# Side-chain substitutions in a nanobody modelled against a UPF0250 protein

The starting design was a 124-residue nanobody, positioned with its CDR3 loop along the C-terminal strand of the target, the gammaproteobacterial UPF0250 protein ENK20_04230. All structures here were predicted, and every verdict on binding was computed from them rather than measured.

Target sequence: MAGDRLELPGIEFPCDFAVKAIGPAGGGLEGEVVAVVRRHAPDLGEGAVRTRPSAGGRYLAVTVRLRARSREQLERIYRELHALESVLMVL

Starting nanobody: QVQLVESGGGLVQAGDSLRVSCAGSGFTFSSYAMGWFRQAPGKEREFVASILPDGDAFYADSVRGRFTISRDNAESMMYLQMNSLKPEDTAVYYCAASTRRKIIGRISSQYDYWGQGTQVTVSS

Predicted complex (target, then binder):
């Protein structure tokens, strides 16, 4: 828990930030990911969300662009995305 | 017995290109996320790039557009092509692998195996 701190050298808040969650194709991955991010960053802009298949086609990659306001906000987002059963990797 | 071995580091001039490689053994290479991290003297280890089993790649903002991560699962190799090198890119470059099914790929503690590193030095 305490050892999984985000390493963000040189980052200054607020900043534009992109979070990506990857999971199996077929299901509600995009909706789940967006719900987590919006809970912590309710001011998501138009076009903040992009979803595409992985190169191999087995996964979807959901990218959410947000205005990040603190390291703690990002860490909560990453933790909650990682906890989703449908998510295999967060970046 | 998992092993990761980096190679291809060296001394280059600003603006040059260099490719570093990571050879993996002792695991099913195609099943795991891989990454490159770097550490300059006196600085914290810094995420550079990661690559999913299917080849999707992600980059730190400082290297986006200049570096390309790739993998050859058949040969158990991962590569980092570094173009337009700057003195700020000088560091020891480490490859890393995660055995976890779920990871936060930009966090170094999420990777279980690490190579010994290869030195990249960019002179001005």
């Amino acid at each position: 828990m305490a050892g999984d701190r985000l390493e963000l050298p040189g980052i200054e808040f607020p900043c534009d930030f992109a979070v990506k969650a990857i999971g199996p194709a077929g299901g509600g991955l995009e909706g789940e990911v967006v719900a987590v991010v919006r809970r912590h960053a309710p001011d998501l802009g138009e076009g903040a969300v992009r979803t595409r298949p992985s190169a191999g086609g087995r996964y979807l990659a959901v990218t959410v662009r947000l205005r990040a306001r603190s390291r703690e906000q990002l860490e909560r987002i990453y933790r909650e995305l990682h906890a989703l059963e449908s998510v295999l990797m967060v970046l | 017995q998992v092993q990761l071995v980096e190679s291809g580091g060296g001394l280059v001039q600003a603006g040059d290109s260099l490719r570093v490689s990571c050879a993996g053994s002792g695991f099913t290479f195609s099943s795991y996320a891989m990454g490159w991290f770097r550490q300059a003297p006196g600085k914290e280890r810094e995420f550079v790039a990661s690559i999913l089993p299917d080849g999707d790649a992600f980059y730190a903002d400082s290297v986006r557009g200049r570096f390309t991560i790739s993998r050859d699962n058949a040969e158990s190799m991962m590569y980092l092509q570094m173009n337009s090198l700057k003195p700020e890119d000088t560091a020891v470059y480490y490859c890393a692998a995660s055995t976890r099914r779920k990871i936060i790929g930009r966090i170094s503690s999420q990777y279980d195996y690490w190579g010994q590193g290869t030195q990249v030095t960019v002179s001005s």

Residues are numbered sequentially along each chain, without an antibody numbering scheme. In CDR3, the backbones of Ile103 and Gly105 hydrogen-bonded to the target strand, the first at Leu88 and Val90, the second at Val90. Binder Lys102, Ile104 and Arg106 met the target helix carrying Tyr78 and His82, while residues 107 to 110 faced the target's N-terminal segment. From CDR2, Asp56 rested on target Ser54 and Phe58 on target Ile22. Each round modified the best design so far, called the incumbent.

## 1. Pro53 to Trp and Ile103 to Trp

Substituting Trp for both Pro53 in CDR2 and Ile103 in CDR3 was predicted to stabilize the complex. Pro53 had made no consistent contact, whereas Trp53 lay against target Leu88. Trp103 kept the backbone pairing and the contact with target Met89, and also reached Leu88. The large rings plausibly covered more of this hydrophobic strand, although their contributions could not be separated. Both were carried forward.

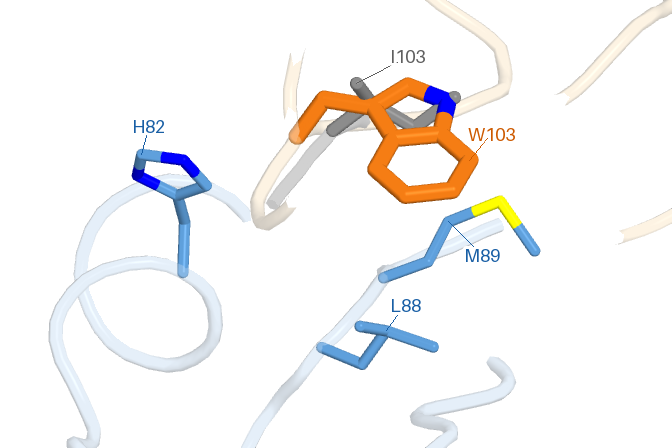
Ile103 to Trp near target His82, Leu88 and Met89, with the old side chain gray, the new one orange and target residues blue. The close-ups each come from a single predicted structure, whose polar contacts are dashed; the text follows the consensus of the predictions, so the two can differ.

## 2. Leu52 to Ala and Ile104 to Arg

With Leu52 changed to Ala in CDR2 and Ile104 to Arg in CDR3, predicted binding was much weaker. Leu52 had packed against target Tyr59, and Ile104 against target Tyr78 and His82. The variant had no reliable placement, so lost hydrophobic bulk and added charge both remained possible causes. The incumbent stood.

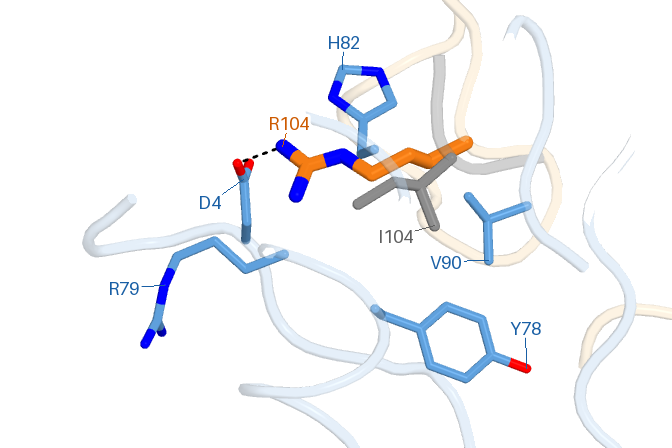
Ile104 to Arg, with target Tyr78, Arg79 and His82.

## 3. Arg101 to Ile

Changing Arg101 to Ile in CDR3 was computed to be unfavorable. Both side chains only grazed target Leu88. Elsewhere, CDR2 gained hydrogen bonds, while binder Phe58 left target Leu91 and binder Ser108 lost a backbone hydrogen bond to target Glu7. These mixed changes offered no clear explanation, and Arg101 stayed.

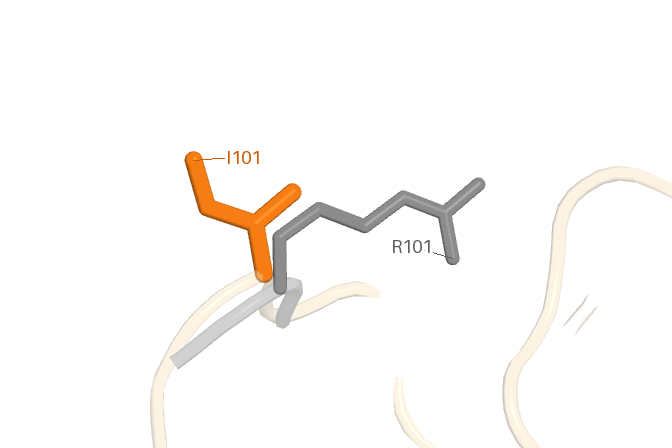
Arg101 to Ile, with no target residue near enough to draw.

## 4. Phe58 to Trp and Gly105 to Tyr

A variant combining Phe58 to Trp in CDR2 with Gly105 to Tyr in CDR3 was expected to be a far weaker binder. Phe58 had nestled against target Lys20, Ile22, Met89 and Leu91, and Gly105 had paired with target Val90. No dependable pose emerged. Either enlargement might have crowded the interface, and neither was kept.

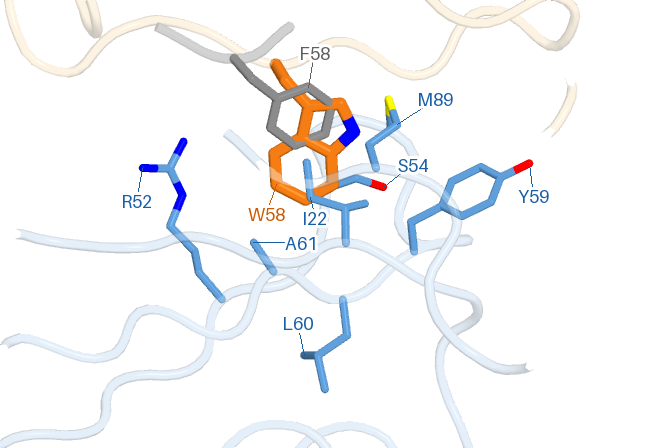
Phe58 to Trp, with target residues including Ile22, Tyr59 and Met89.

## 5. Ser109 to Gln

When Ser109 in CDR3 was changed to Gln, computed binding went up. Serine had hydrogen-bonded to target Asp4; the longer amide bonded to target Glu7 instead. The nanobody also shifted, giving up some packing but forming hydrogen bonds from its Asp54 to target Tyr59 and from its Asp56 to the backbone of target Gly56. The benefit may therefore have come from closer CDR2 engagement. This variant became the incumbent.

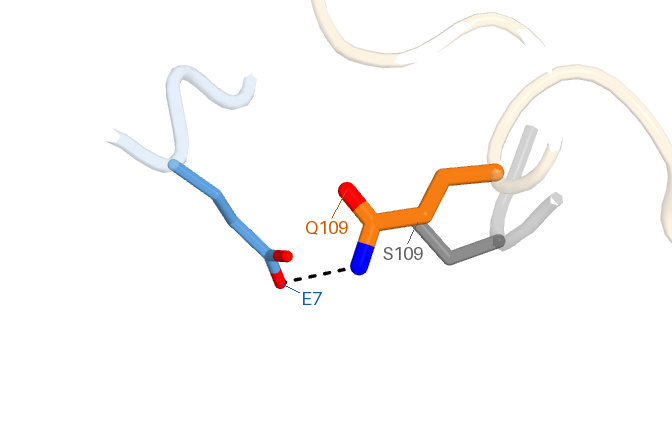
Ser109 to Gln beside target Glu7, with the old binder laid onto the new pose.

## 6. Ile107 to Val

Shortening Ile107 to Val in CDR3 was predicted to destabilize the complex severely. In the incumbent, Ile107 packed against target Leu91, but valine, one carbon smaller, merely brushed target Glu7. The pose moved, breaking the salt bridge between framework Asp61 and target Arg52. Ile107, which was retained, seemed to help hold the nanobody in position.

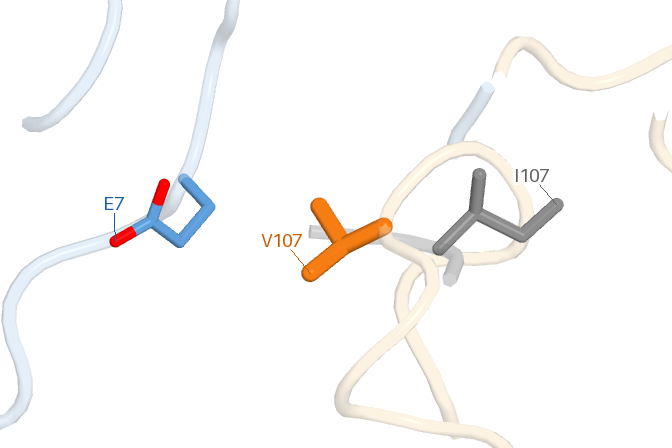
Ile107 to Val near target Glu7, with the old binder laid onto the new pose.

## 7. Trp103 to Phe

Replacing Trp103 with Phe in CDR3 made predicted binding weaker. The backbone hydrogen bonds to target Leu88 and Val90 survived, so the contacts did not account for the decline. The smaller ring may simply have buried less surface. Trp103 remained.

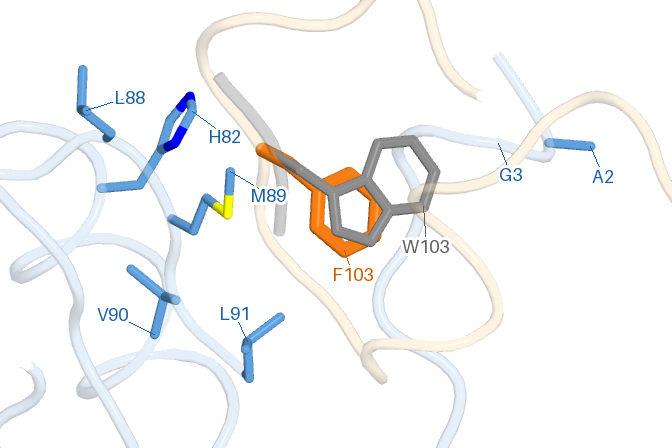
Trp103 to Phe, with target His82 and the strand from Leu88 to Leu91.

## 8. Arg101 to Asn

Substituting Asn for Arg101 in CDR3 sent computed binding down. Asparagine, like arginine, scarcely met target Leu88, yet the nanobody shifted and its Asp61 lost the salt bridge to target Arg52. Since hydrophobic and polar replacements had both fared worse, arginine may have acted indirectly, through charge or loop shape. It was kept.

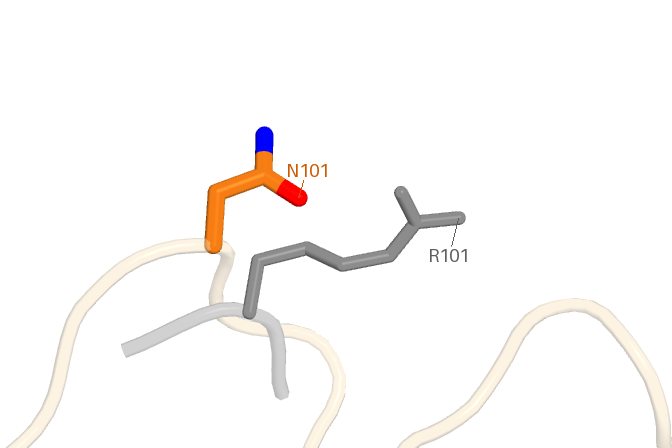
Arg101 to Asn, with no target residue within drawing range.

## 9. Ile107 to Thr

The Ile107 to Thr variant in CDR3 was expected to be a weaker binder. Small, polar threonine abandoned target Leu91 and only skimmed target residues 4 to 7. In the altered pose, binder Asp54 lost its contacts with target Tyr59. As with valine, losing the Leu91 contact accompanied a displaced CDR2, and the incumbent was unchanged.

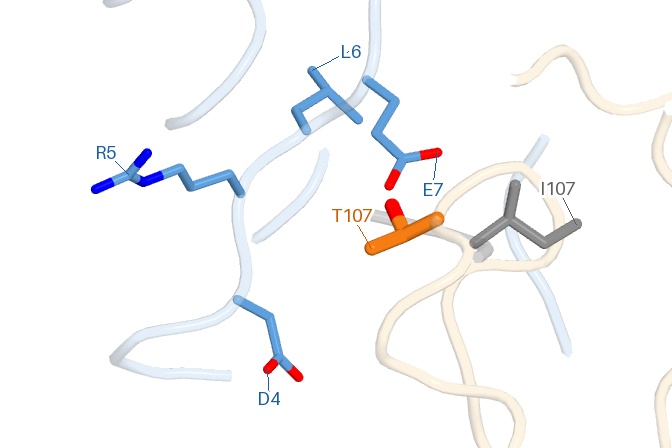
Ile107 to Thr beside target Asp4 to Glu7, with the old binder laid onto the new pose.

## 10. Leu52 to Ser

Exchanging Leu52 for Ser in CDR2 was computed to be highly unfavorable. Leucine had rested against the ring of target Tyr59; with serine, the complex could not be modelled with confidence. This position apparently needed hydrophobic bulk, suggesting that Ala52 could have been enough to explain round 2. Leu52 stayed.

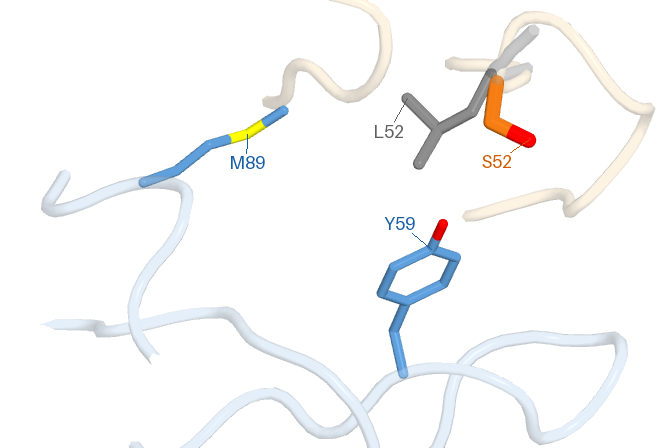
Leu52 to Ser near target Tyr59 and Met89, with the variant laid onto the earlier design's pose.

## 11. Ile104 to Thr

Changing Ile104 to Thr in CDR3 left predicted binding about the same. Isoleucine had touched target Leu6, Tyr78 and His82, whereas threonine made no lasting contact. As the pose shifted, binder Lys102 lost hydrogen bonds, but binder Ala33 and Trp53 gained packing against target Met89, which may have compensated. The incumbent kept Ile104.

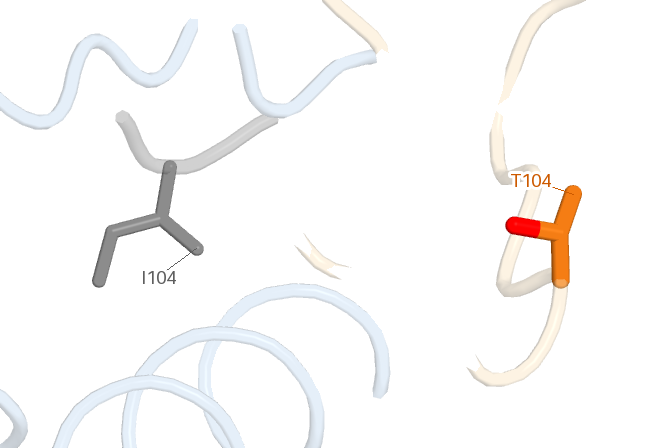
Ile104 to Thr, with the old binder laid onto the new pose and no target residue close enough to draw.

## 12. Gly105 to Val

With Gly105 changed to Val in CDR3, computed binding went down sharply. Valine preserved the backbone pairing with target Val90 and added packing against target residues 89 to 91. However, the nanobody moved, and its Ile107 left target Leu91 while its Gln109 left target Glu7. The incumbent's pose probably had little room for a side chain here, consistent with round 4. Gly105 was retained.

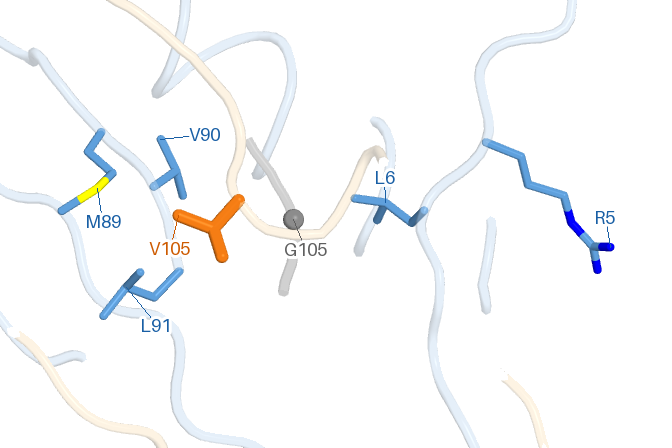
Gly105 to Val, with target Arg5, Leu6, Met89, Val90 and Leu91.

## 13. Tyr59 to Trp and Trp103 to Arg

Together, binder Tyr59 to Trp in CDR2 and Trp103 to Arg in CDR3 were predicted to destabilize the complex greatly. Trp59 packed against target Ala55, which tyrosine had only grazed. Arg103 traded the backbone pairing with target Leu88 and Val90 for a backbone hydrogen bond to target His82, and binder Gly105 also let go of Val90. The lost strand pairing was the likely cause, though neither substitution was tested alone. Both were discarded.

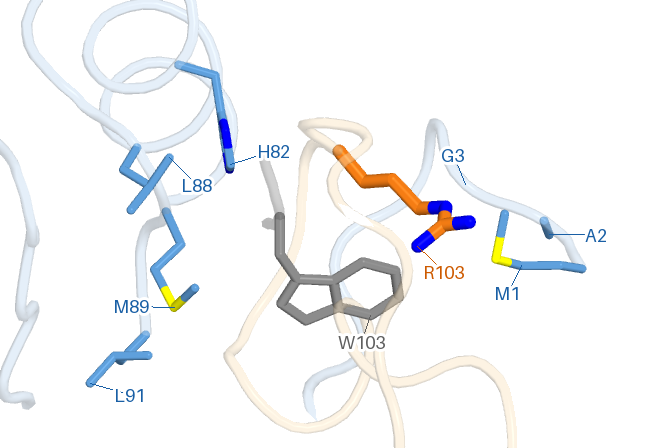
Trp103 to Arg, with target residues including His82, Leu88 and Met89.

## 14. Ile104 to Leu and Ile107 to Leu

Converting both Ile104 and Ile107 to Leu in CDR3 gave much weaker predicted binding. In a shifted pose, Leu104 still met target Tyr78 and His82 but not Leu6, while Leu107 lost target Leu91 and found no steady partner. Because leucine and isoleucine differ only in branching, shape seemed to matter at one or both sites. The incumbent stood.

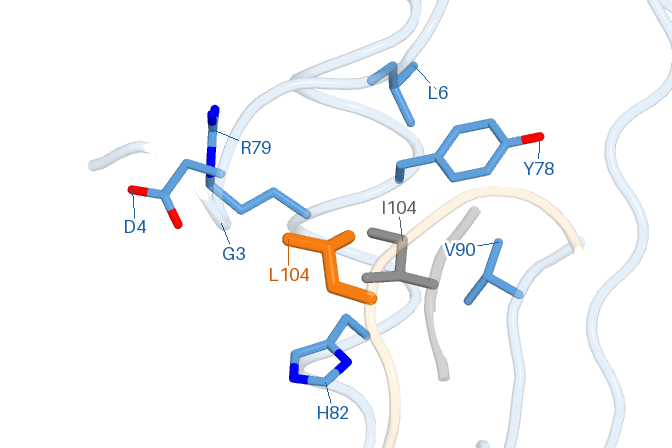
Ile104 to Leu, with target residues including Leu6, Tyr78 and His82.

## 15. Gln110 to Tyr

The Gln110 to Tyr variant in CDR3 was expected to be a stronger binder. Glutamine had hardly reached target Met89, whereas tyrosine packed against it, plausibly benefiting from the favorable pairing of aromatic rings with methionine. Binder Gln109 lost its hydrogen bond to target Glu7, which suggested that this bond was dispensable. Tyr110 was carried forward.

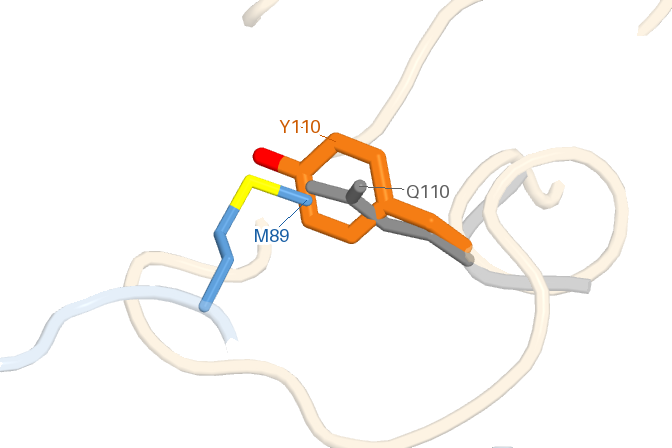
Gln110 to Tyr beside target Met89.

## 16. Ile107 to Tyr

Enlarging Ile107 to Tyr in CDR3 was computed to be strongly unfavorable. The ring lay against target Asp4, Arg5 and Leu6 instead of Leu91. The nanobody shifted, and its Asp54 and Asp56 lost contacts with the target. Smaller and larger replacements had now both forfeited the Leu91 contact, suggesting a close fit for isoleucine, which stayed.

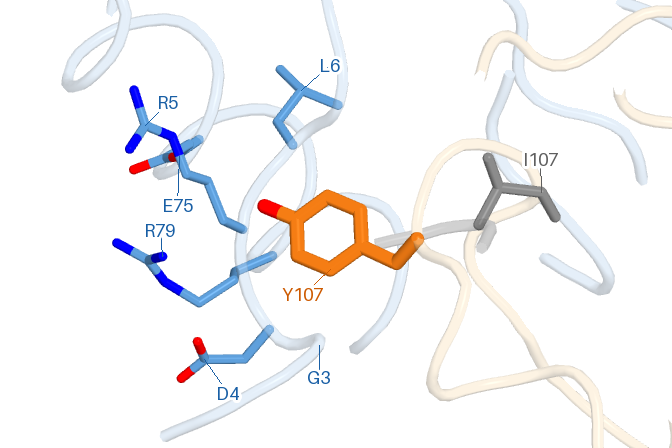
Ile107 to Tyr, with target residues including Asp4, Arg5 and Leu6 and the old binder laid onto the new pose.

## 17. Ile104 to Leu

On its own, Ile104 to Leu in CDR3 left computed binding essentially unchanged. Leucine maintained the packing against target Tyr78 and His82 and also touched target Leu6. This tolerance pointed to Leu107 as the main liability in round 14, although the incumbent had since acquired Tyr110. The substitution was not adopted.

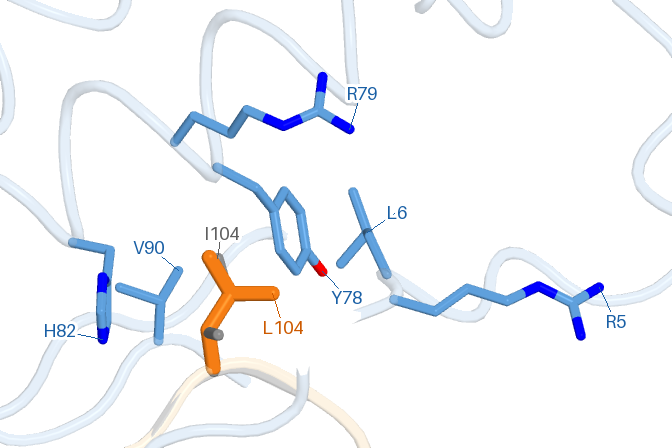
Ile104 to Leu, with target residues including Leu6, Tyr78, Arg79 and His82.

## The resulting design and the target's preferences

The best design was that of round 15, carrying Trp53, Trp103, Gln109 and Tyr110. Its interface was modelled with confidence, and its predicted binding was far stronger than that of the starting nanobody.

Final nanobody: QVQLVESGGGLVQAGDSLRVSCAGSGFTFSSYAMGWFRQAPGKEREFVASILWDGDAFYADSVRGRFTISRDNAESMMYLQMNSLKPEDTAVYYCAASTRRKWIGRISQYYDYWGQGTQVTVSS

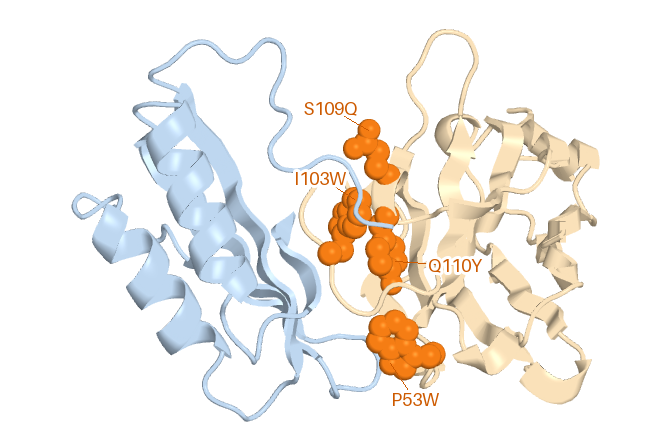
The final complex, with the target pale blue, the binder pale orange and side chains that differ from the start as orange spheres.

The predictions favored a CDR3 paired with the target's C-terminal strand and surrounding it with well-fitted hydrophobic side chains. That meant Trp at binder position 103, Gly at 105, Ile at 107 against target Leu91, and Tyr at 110 against target Met89. Binder Lys102 hydrogen-bonded to the backbone of target His82, Leu84 and Val87. Arg101 and Gln109 were preferred despite little direct contact in the final model, whereas position 104 tolerated Ile, Leu or Thr.

A second patch paired binder Leu52 and Phe58 with target Tyr59, and acidic side chains with target arginines. Binder Asp54 and Asp56 formed salt bridges with target Arg58, and binder Asp61 with target Arg50 and Arg52, although these acids were never varied.

The predictions argued against small residues at binder position 52, bulk at 105, a smaller ring at 103, and the replacements tried at 101 and 107. Above all, they favored preserving the strand pairing and CDR2 contacts together, since new local packing did not make up for disturbing either.